# Substitutions in a minibinder against Skp

The starting design was an 84-residue minibinder that sat with its second strand paired along a strand of its target, the outer membrane chaperone Skp from a Vulcanimicrobiota bacterium. All structures and outcomes here were computed rather than measured.

Target sequence: MKRLLILTATLAAMAGCSSQPATVATLDVTRIQANWPKFINYSNQLASDTDAIQRSGASVRQKQQQLDALRRRYVSMQDEVTGDVRNAAAQVANDKHLRLVVTRQFVGYGGIDITPDVEKILRITEKPSPKP

Starting design: MSEEEREKRKKFIRKLKELILKKILKNEKKSKEKEKSKSKKGKKLSIEIAEELIKALEELEEKSENVKNVSVEIIDGIVFISPQ

The predicted pose of the binder on its target:
């Protein structure tokens, strides 16, 4: 009986020296983009502005200039929404003591899914599931 | 799985480790230029962090076959890995 206690004490001593294993946060950007009114509104505005320019009475040269300016503005808007997602995801990761966020395209399974927490910060409302 | 596919994955993982290390070191340089000069302790910690993150990625798993290019960004001390 006393010799079994020695083995238990040895295991406890080894456990005290380990650092916590790294855990990875996963983020479903496709789901966020599909349900995020800010992103959807930017996409709809781009389609509307593109159509308006193409249907206008402007010359071919003027339409080309207007479309180039529109594209540049929408690159800027895309950068803004990407930053919003990354800032929200960084906040969630910090709250959960995680150092790494990987989009779900890299991961078949595993990690901690932070998508719902990020959606809360961005005020994204998912469609309610039907009652079973 | 072929030896060629396994060799390509080893090269990709090595490249990813280099990208993560570069981004961590660059991010620490930006932060410290406001206050003080860089120290050797900061570089050692960055290398240890990069190795820890790669180990975590390897444990997650290699089921994503269509990852061709990756973007690595750091925001508030968090490393983001996403497709380009």
């Amino acid at each position: 009986m006393k010799r079994l206690l020695i083995l238990t004490a040895t295991l406890a001593a080894m456990a005290g020296c380990s650092s916590q294993p790294a855990t990875v946060a996963t983020l479903d950007v496709t789901r966020i983009q599909a349900n995020w009114p800010k992103f959807i509104n930017y996409s709809n505005q781009l389609a509307s502005d593109t159509d308006a320019i193409q249907r206008s009475g402007a010359s071919v040269r003027q339409k080309q200039q207007q479309l180039d300016a529109l594209r540049r503005r929408y690159v800027s808007m895309q950068d803004e929404v990407t930053g919003d997602v990354r800032n929200a995801a960084a906040q969630v990761a910090n709250d959960k003591h995680l150092r790494l966020v990987v989009t779900r395209q890299f991961v078949g399974y595993g990690g901690i899914d932070i998508t719902p927490d990020v959606e809360k910060i961005l005020r994204i409302t998912e469609k309610p599931s039907p009652k079973p | 799985m072929s030896e060629e596919e396994r060799e390509k994955r080893k090269k990709f993982i090595r490249k990813l480790k280099e990208l993560i290390l570069k981004k961590i070191l660059k991010n620490e340089k930006k932060s410290k230029e406001k206050e003080k000069s860089k120290s050797k302790k900061g570089k050692k910690l960055s290398i240890e962090i990069a190795e820890e993150l790669i180990k975590a990625l390897e444990e997650l798993e290699e089921k994503s076959e269509n990852v061709k290019n990756v973007s690595v960004e750091i925001i508030d001390g968090i490393v983001f890995i996403s497709p380009q």

Binder V79 and I81 made backbone hydrogen bonds to target R99, V101 and T103, while binder I78 and F80 lay against the target helix bearing R86 to N94. The binder's second helix covered target R99, L100 and V24, and several binder side chains surrounded target F106. Each mutant was built on and compared with the template, the best design at the time.

1. L60M+F80K+I81M replaced residues touching target V24, the target helix and target L100 and F106, respectively. Predicted affinity fell sharply relative to the template. No reliable pose emerged, perhaps partly because lysine put a positive charge beside target R86.

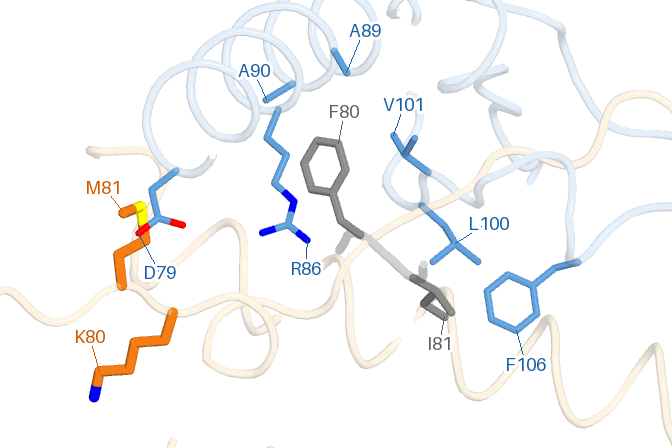
I81M and F80K overlaid on the template pose near target R86, L100 and F106, with old side chains gray, new ones orange and target residues blue. Only one of the repeated predictions is pictured each time, with dashes for its possible hydrogen bonds; a bond that most other predictions lack is treated as absent in the text.

2. E52F+A56I+L60V altered a salt bridge to target R99 and contacts with target A22, V24 and V107. The change seemed to hurt modelled binding badly. The binder could not be placed with confidence; larger side chains at 52 and 56 may have crowded its helix.

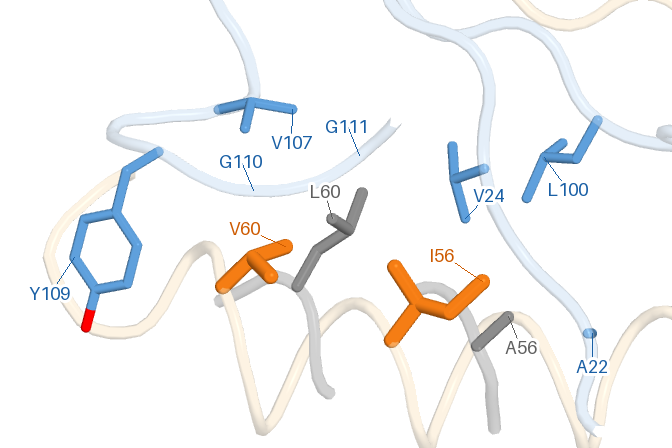
L60V and A56I overlaid on the template pose near target A22, V24 and V107.

3. E52D+L60K+F80L changed the same salt bridge, the leucine on target V24 and V107, and the ring on the target helix. The model expected greatly diminished binding. It found no dependable pose, plausibly because burying lysine against two valines was costly, though no substitution was tested alone.

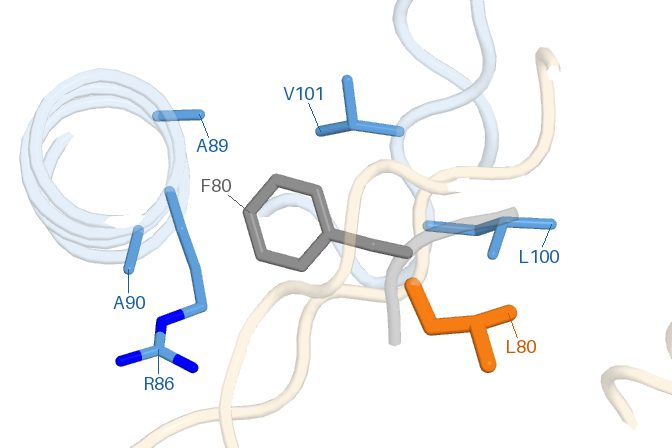
F80L beside target R86, A89, A90 and V101.

4. K63Y+S64L+V79F involved a contact with target G108, a faint one with target F106, and the strand valine on target L100. Modelled in complex, this mutant was seemingly a far weaker binder. Its placement was uncertain, and a ring at 79 may have been too bulky beside the paired strands.

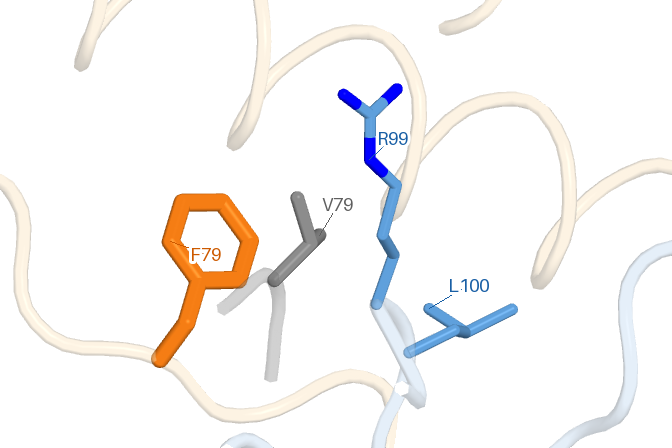
V79F overlaid on the template pose near target R99 and L100.

5. A56G+D76N replaced an alanine resting on target A22 and an aspartate whose backbone hydrogen-bonded to target N94. When it was modelled, the complex was about as stable as before, and the template stayed. G56 only grazed target T23 and V24, and N76 target A90 and N94, suggesting that the original contacts had contributed little.

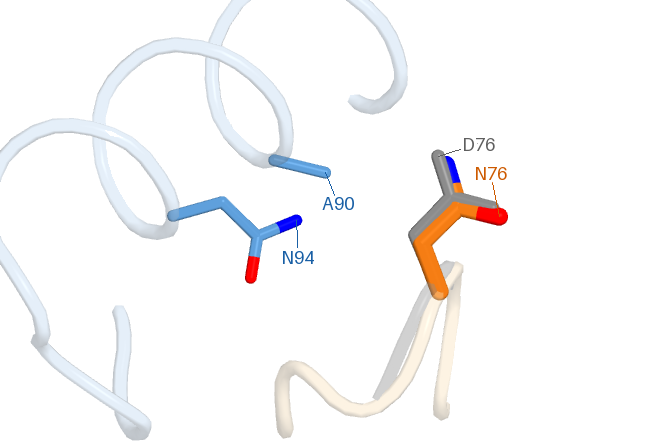
D76N beside target A90 and N94.

6. E52Q+E62G+I75V changed the salt-bridge partner of target R99, a loop residue without steady contacts, and an isoleucine on target R86 and A90. Predicted affinity increased, and this mutant became the template. Q52 made no lasting contact, V75 brushed target N87 and A90, and G62 skimmed target F106 to G108. Binder E61 now lay on target Y109, while binder S82 left target T103. Glycine may have let the loop settle closer, and the salt bridge appeared dispensable.

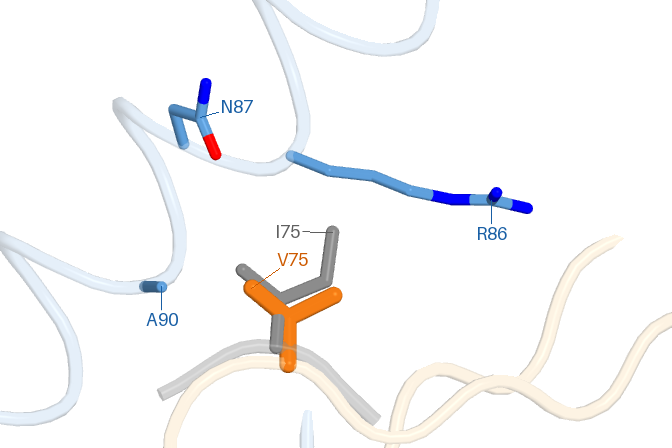
I75V beside target R86, N87 and A90.

7. L60I+E61L+V70M replaced the leucine on target V24, V107 and G110, a glutamate backbone-bonded to target G108 and Y109, and a valine on target F106. The change seemed to help predicted binding and was carried forward. I60 kept the packing and bonded to the backbone of target G108, L61 joined M70 on target F106, and binder G62 bonded to that residue's backbone. Fuller nonpolar cover of the ring probably contributed.

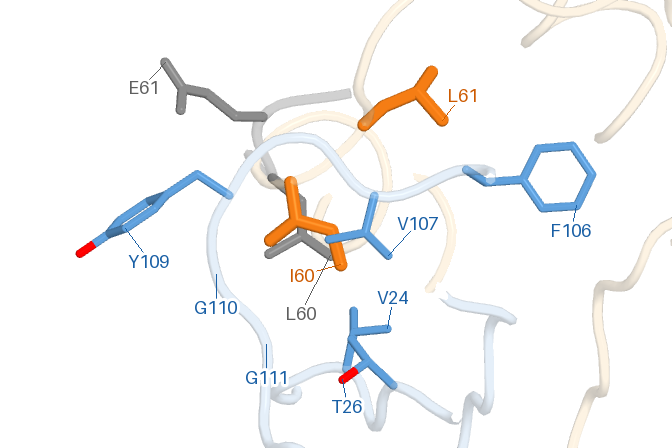
L60I and E61L beside target V24, F106, V107 and Y109.

8. L53F+G77A+I78V altered packing on target R99 and L100, a backbone bond to target R99, and packing on target A90, A93, N94 and R99. Binding was expected to be much diminished. No trustworthy pose remained; the turn may have needed glycine's flexibility, or the resized side chains may have fitted poorly.

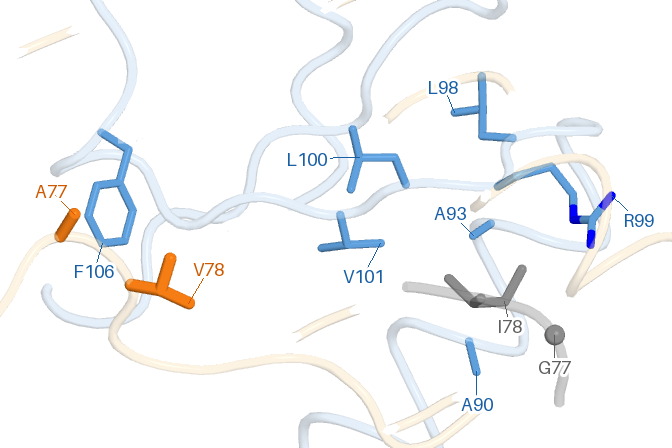
I78V and G77A overlaid on the template pose near target A90, A93 and R99.

9. K43L+F80L+I81Q replaced a lysine with no steady partner, the ring on the target helix, and the isoleucine on target L100, V102 and F106. The modelled mutant looked a far weaker binder. It had no clear placement, possibly because polar glutamine suited that hydrophobic patch poorly.

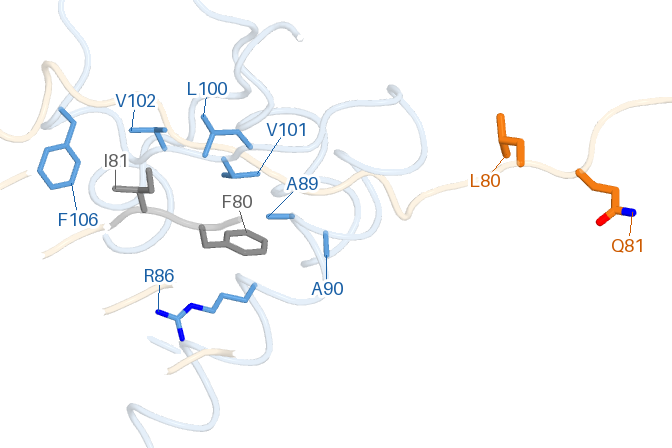
F80L and I81Q overlaid on the template pose near target R86, L100, V102 and F106.

10. I60Y+V79F put rings in place of the isoleucine on target V24, V107 and G110 and the valine on target L100. In the model, the complex was destabilized. Y60 additionally reached target G111, and F79 kept its backbone bonds but lost target L100. Binder I49 and L53 came off target R99, suggesting that the added bulk pushed the binder helix away.

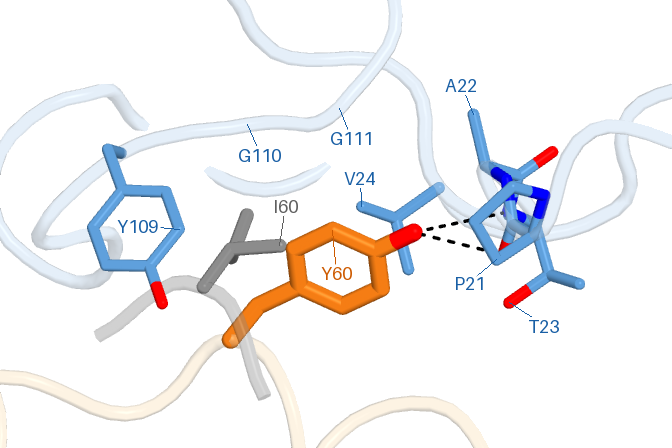
I60Y beside target V24, G110 and G111.

11. I60L+L61V+I78V changed residues on target V24 and V107, target F106 and the target helix, respectively. Computed affinity decreased steeply. The pose shifted: V61 hardly reached target F106, V78 traded target N94 and R99 for V101, and the backbone bonds to target F106 and G108 disappeared. The shorter side chains at 61 and 78 may have loosened both patches.

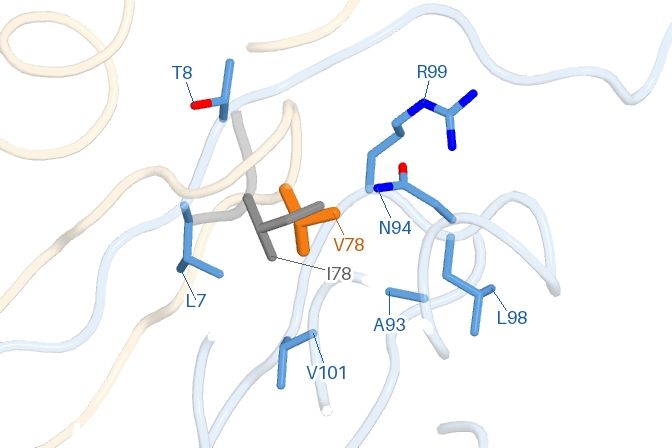
I78V beside target A93, N94, R99 and V101.

12. E59L+I81E replaced a glutamate grazing target P21 and Y109 and the isoleucine on target L100, V102 and F106. The change appeared very harmful to predicted binding. No convincing pose was found, most likely because a carboxylate faced nonpolar side chains.

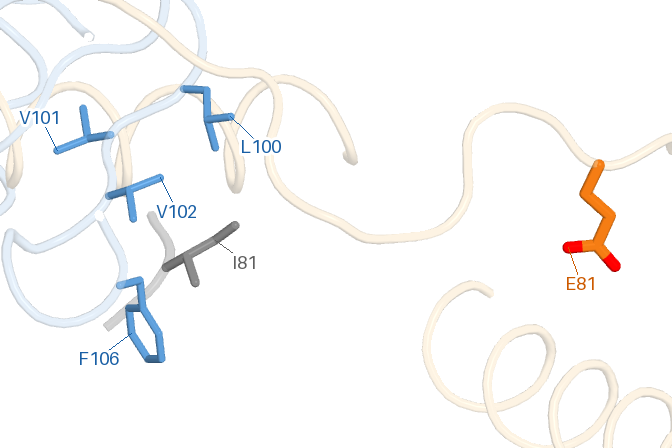
I81E overlaid on the template pose near target L100, V102 and F106.

13. L45H+L61A changed one leucine without steady target contact and another on target F106. The model expected far poorer binding. A61 moved to target G108 and Y109, binder I60 and G62 lost their backbone bonds, and binder I81 left target F106 as binder S64 met it. L61 had probably held the loop in register, although an effect of H45 on the fold could not be excluded.

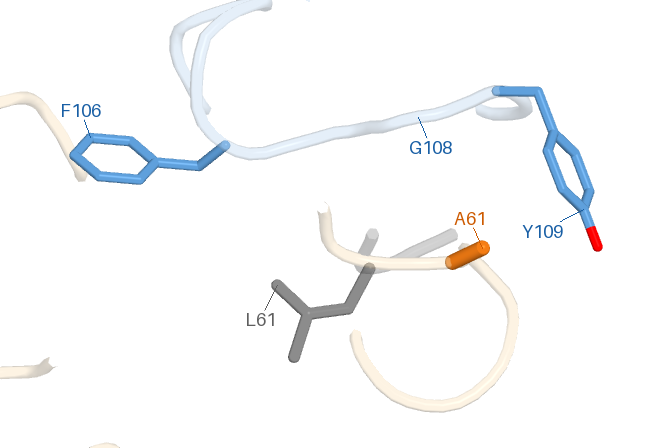
L61A beside target F106, G108 and Y109.

14. I60T+F80I replaced the isoleucine on target V24, V107 and G110 and the ring on target R86, A89, A90 and V101. Modelled with the target, this mutant was seemingly a stronger binder, and it became the template. T60 retained both valine contacts and bonded to the backbone of target Y109 as well as G108. I80 touched only target R86 and V101, and binder S71 gained a hydrogen bond to that arginine. The added bonds may have outweighed the lost packing.

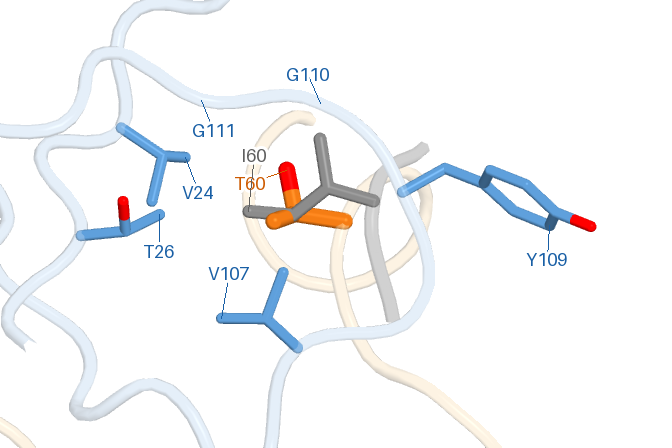
I60T beside target V24, V107 and Y109.

15. I78L+I80W+I81W replaced strand isoleucines lying on the target helix and target V101, V102 and F106. The modelled complex was severely destabilized. The binder had no well-defined position, and two adjacent tryptophans were probably too large to allow strand pairing.

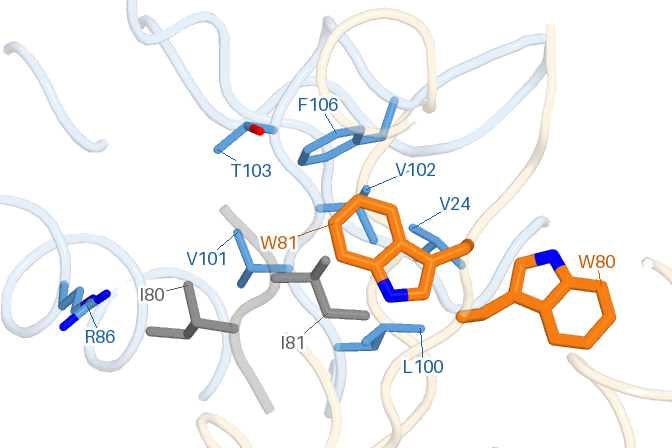
I81W and I80W overlaid on the template pose near target R86, V101, V102 and F106.

16. K43Y+L61M+V79M changed residues that by then rested on target R99, F106 and L100, respectively. Predicted affinity decreased against the template. Both methionines kept their contacts, but Y43 lost target R99 and binder I81 lost target V102. Those losses may have outweighed a backbone bond gained between binder G77 and target R99.

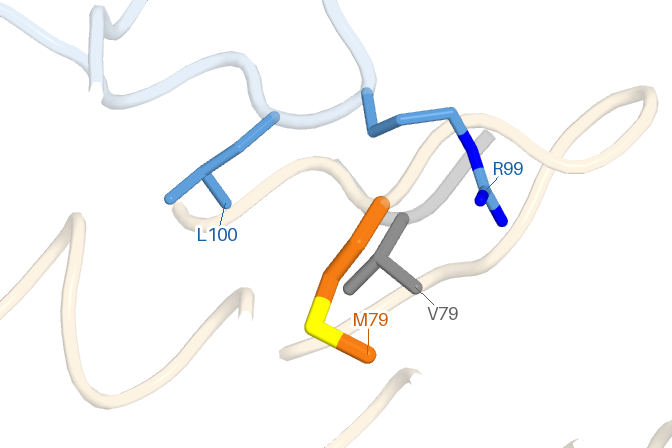
V79M beside target R99 and L100.

The best design was mutant 14, carrying E52Q+L60T+E61L+E62G+V70M+I75V+F80I. It was predicted to bind far better than the starting design, with a confidently modelled interface.

Final design: MSEEEREKRKKFIRKLKELILKKILKNEKKSKEKEKSKSKKGKKLSIEIAEQLIKALEETLGKSENVKNMSVEIVDGIVIISPQ

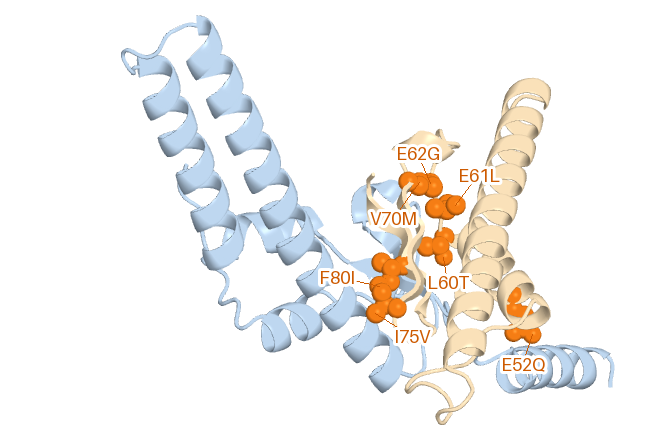
The final complex, with the target pale blue, the binder pale orange and side chains that differ from the start as orange spheres.

The predictions favored a binder strand paired with target R99 to T103 and carrying branched aliphatic side chains: I78 on the target helix, V79 on target L100, I80 on target R86 and V101, and I81 on target V102 and F106. They also favored threonine or isoleucine at binder 60 against target V24 and V107, followed by leucine and glycine, so that the backbone bonded along target F106 to Y109 while binder L61 and M70 covered the ring of target F106. A salt bridge to target R99 was not needed. They disfavored charge at binder 60, 80 or 81, glutamine at 81, larger side chains at 79 or 81, shorter ones at 61, and replacing I78, though each of these was seen only alongside other substitutions.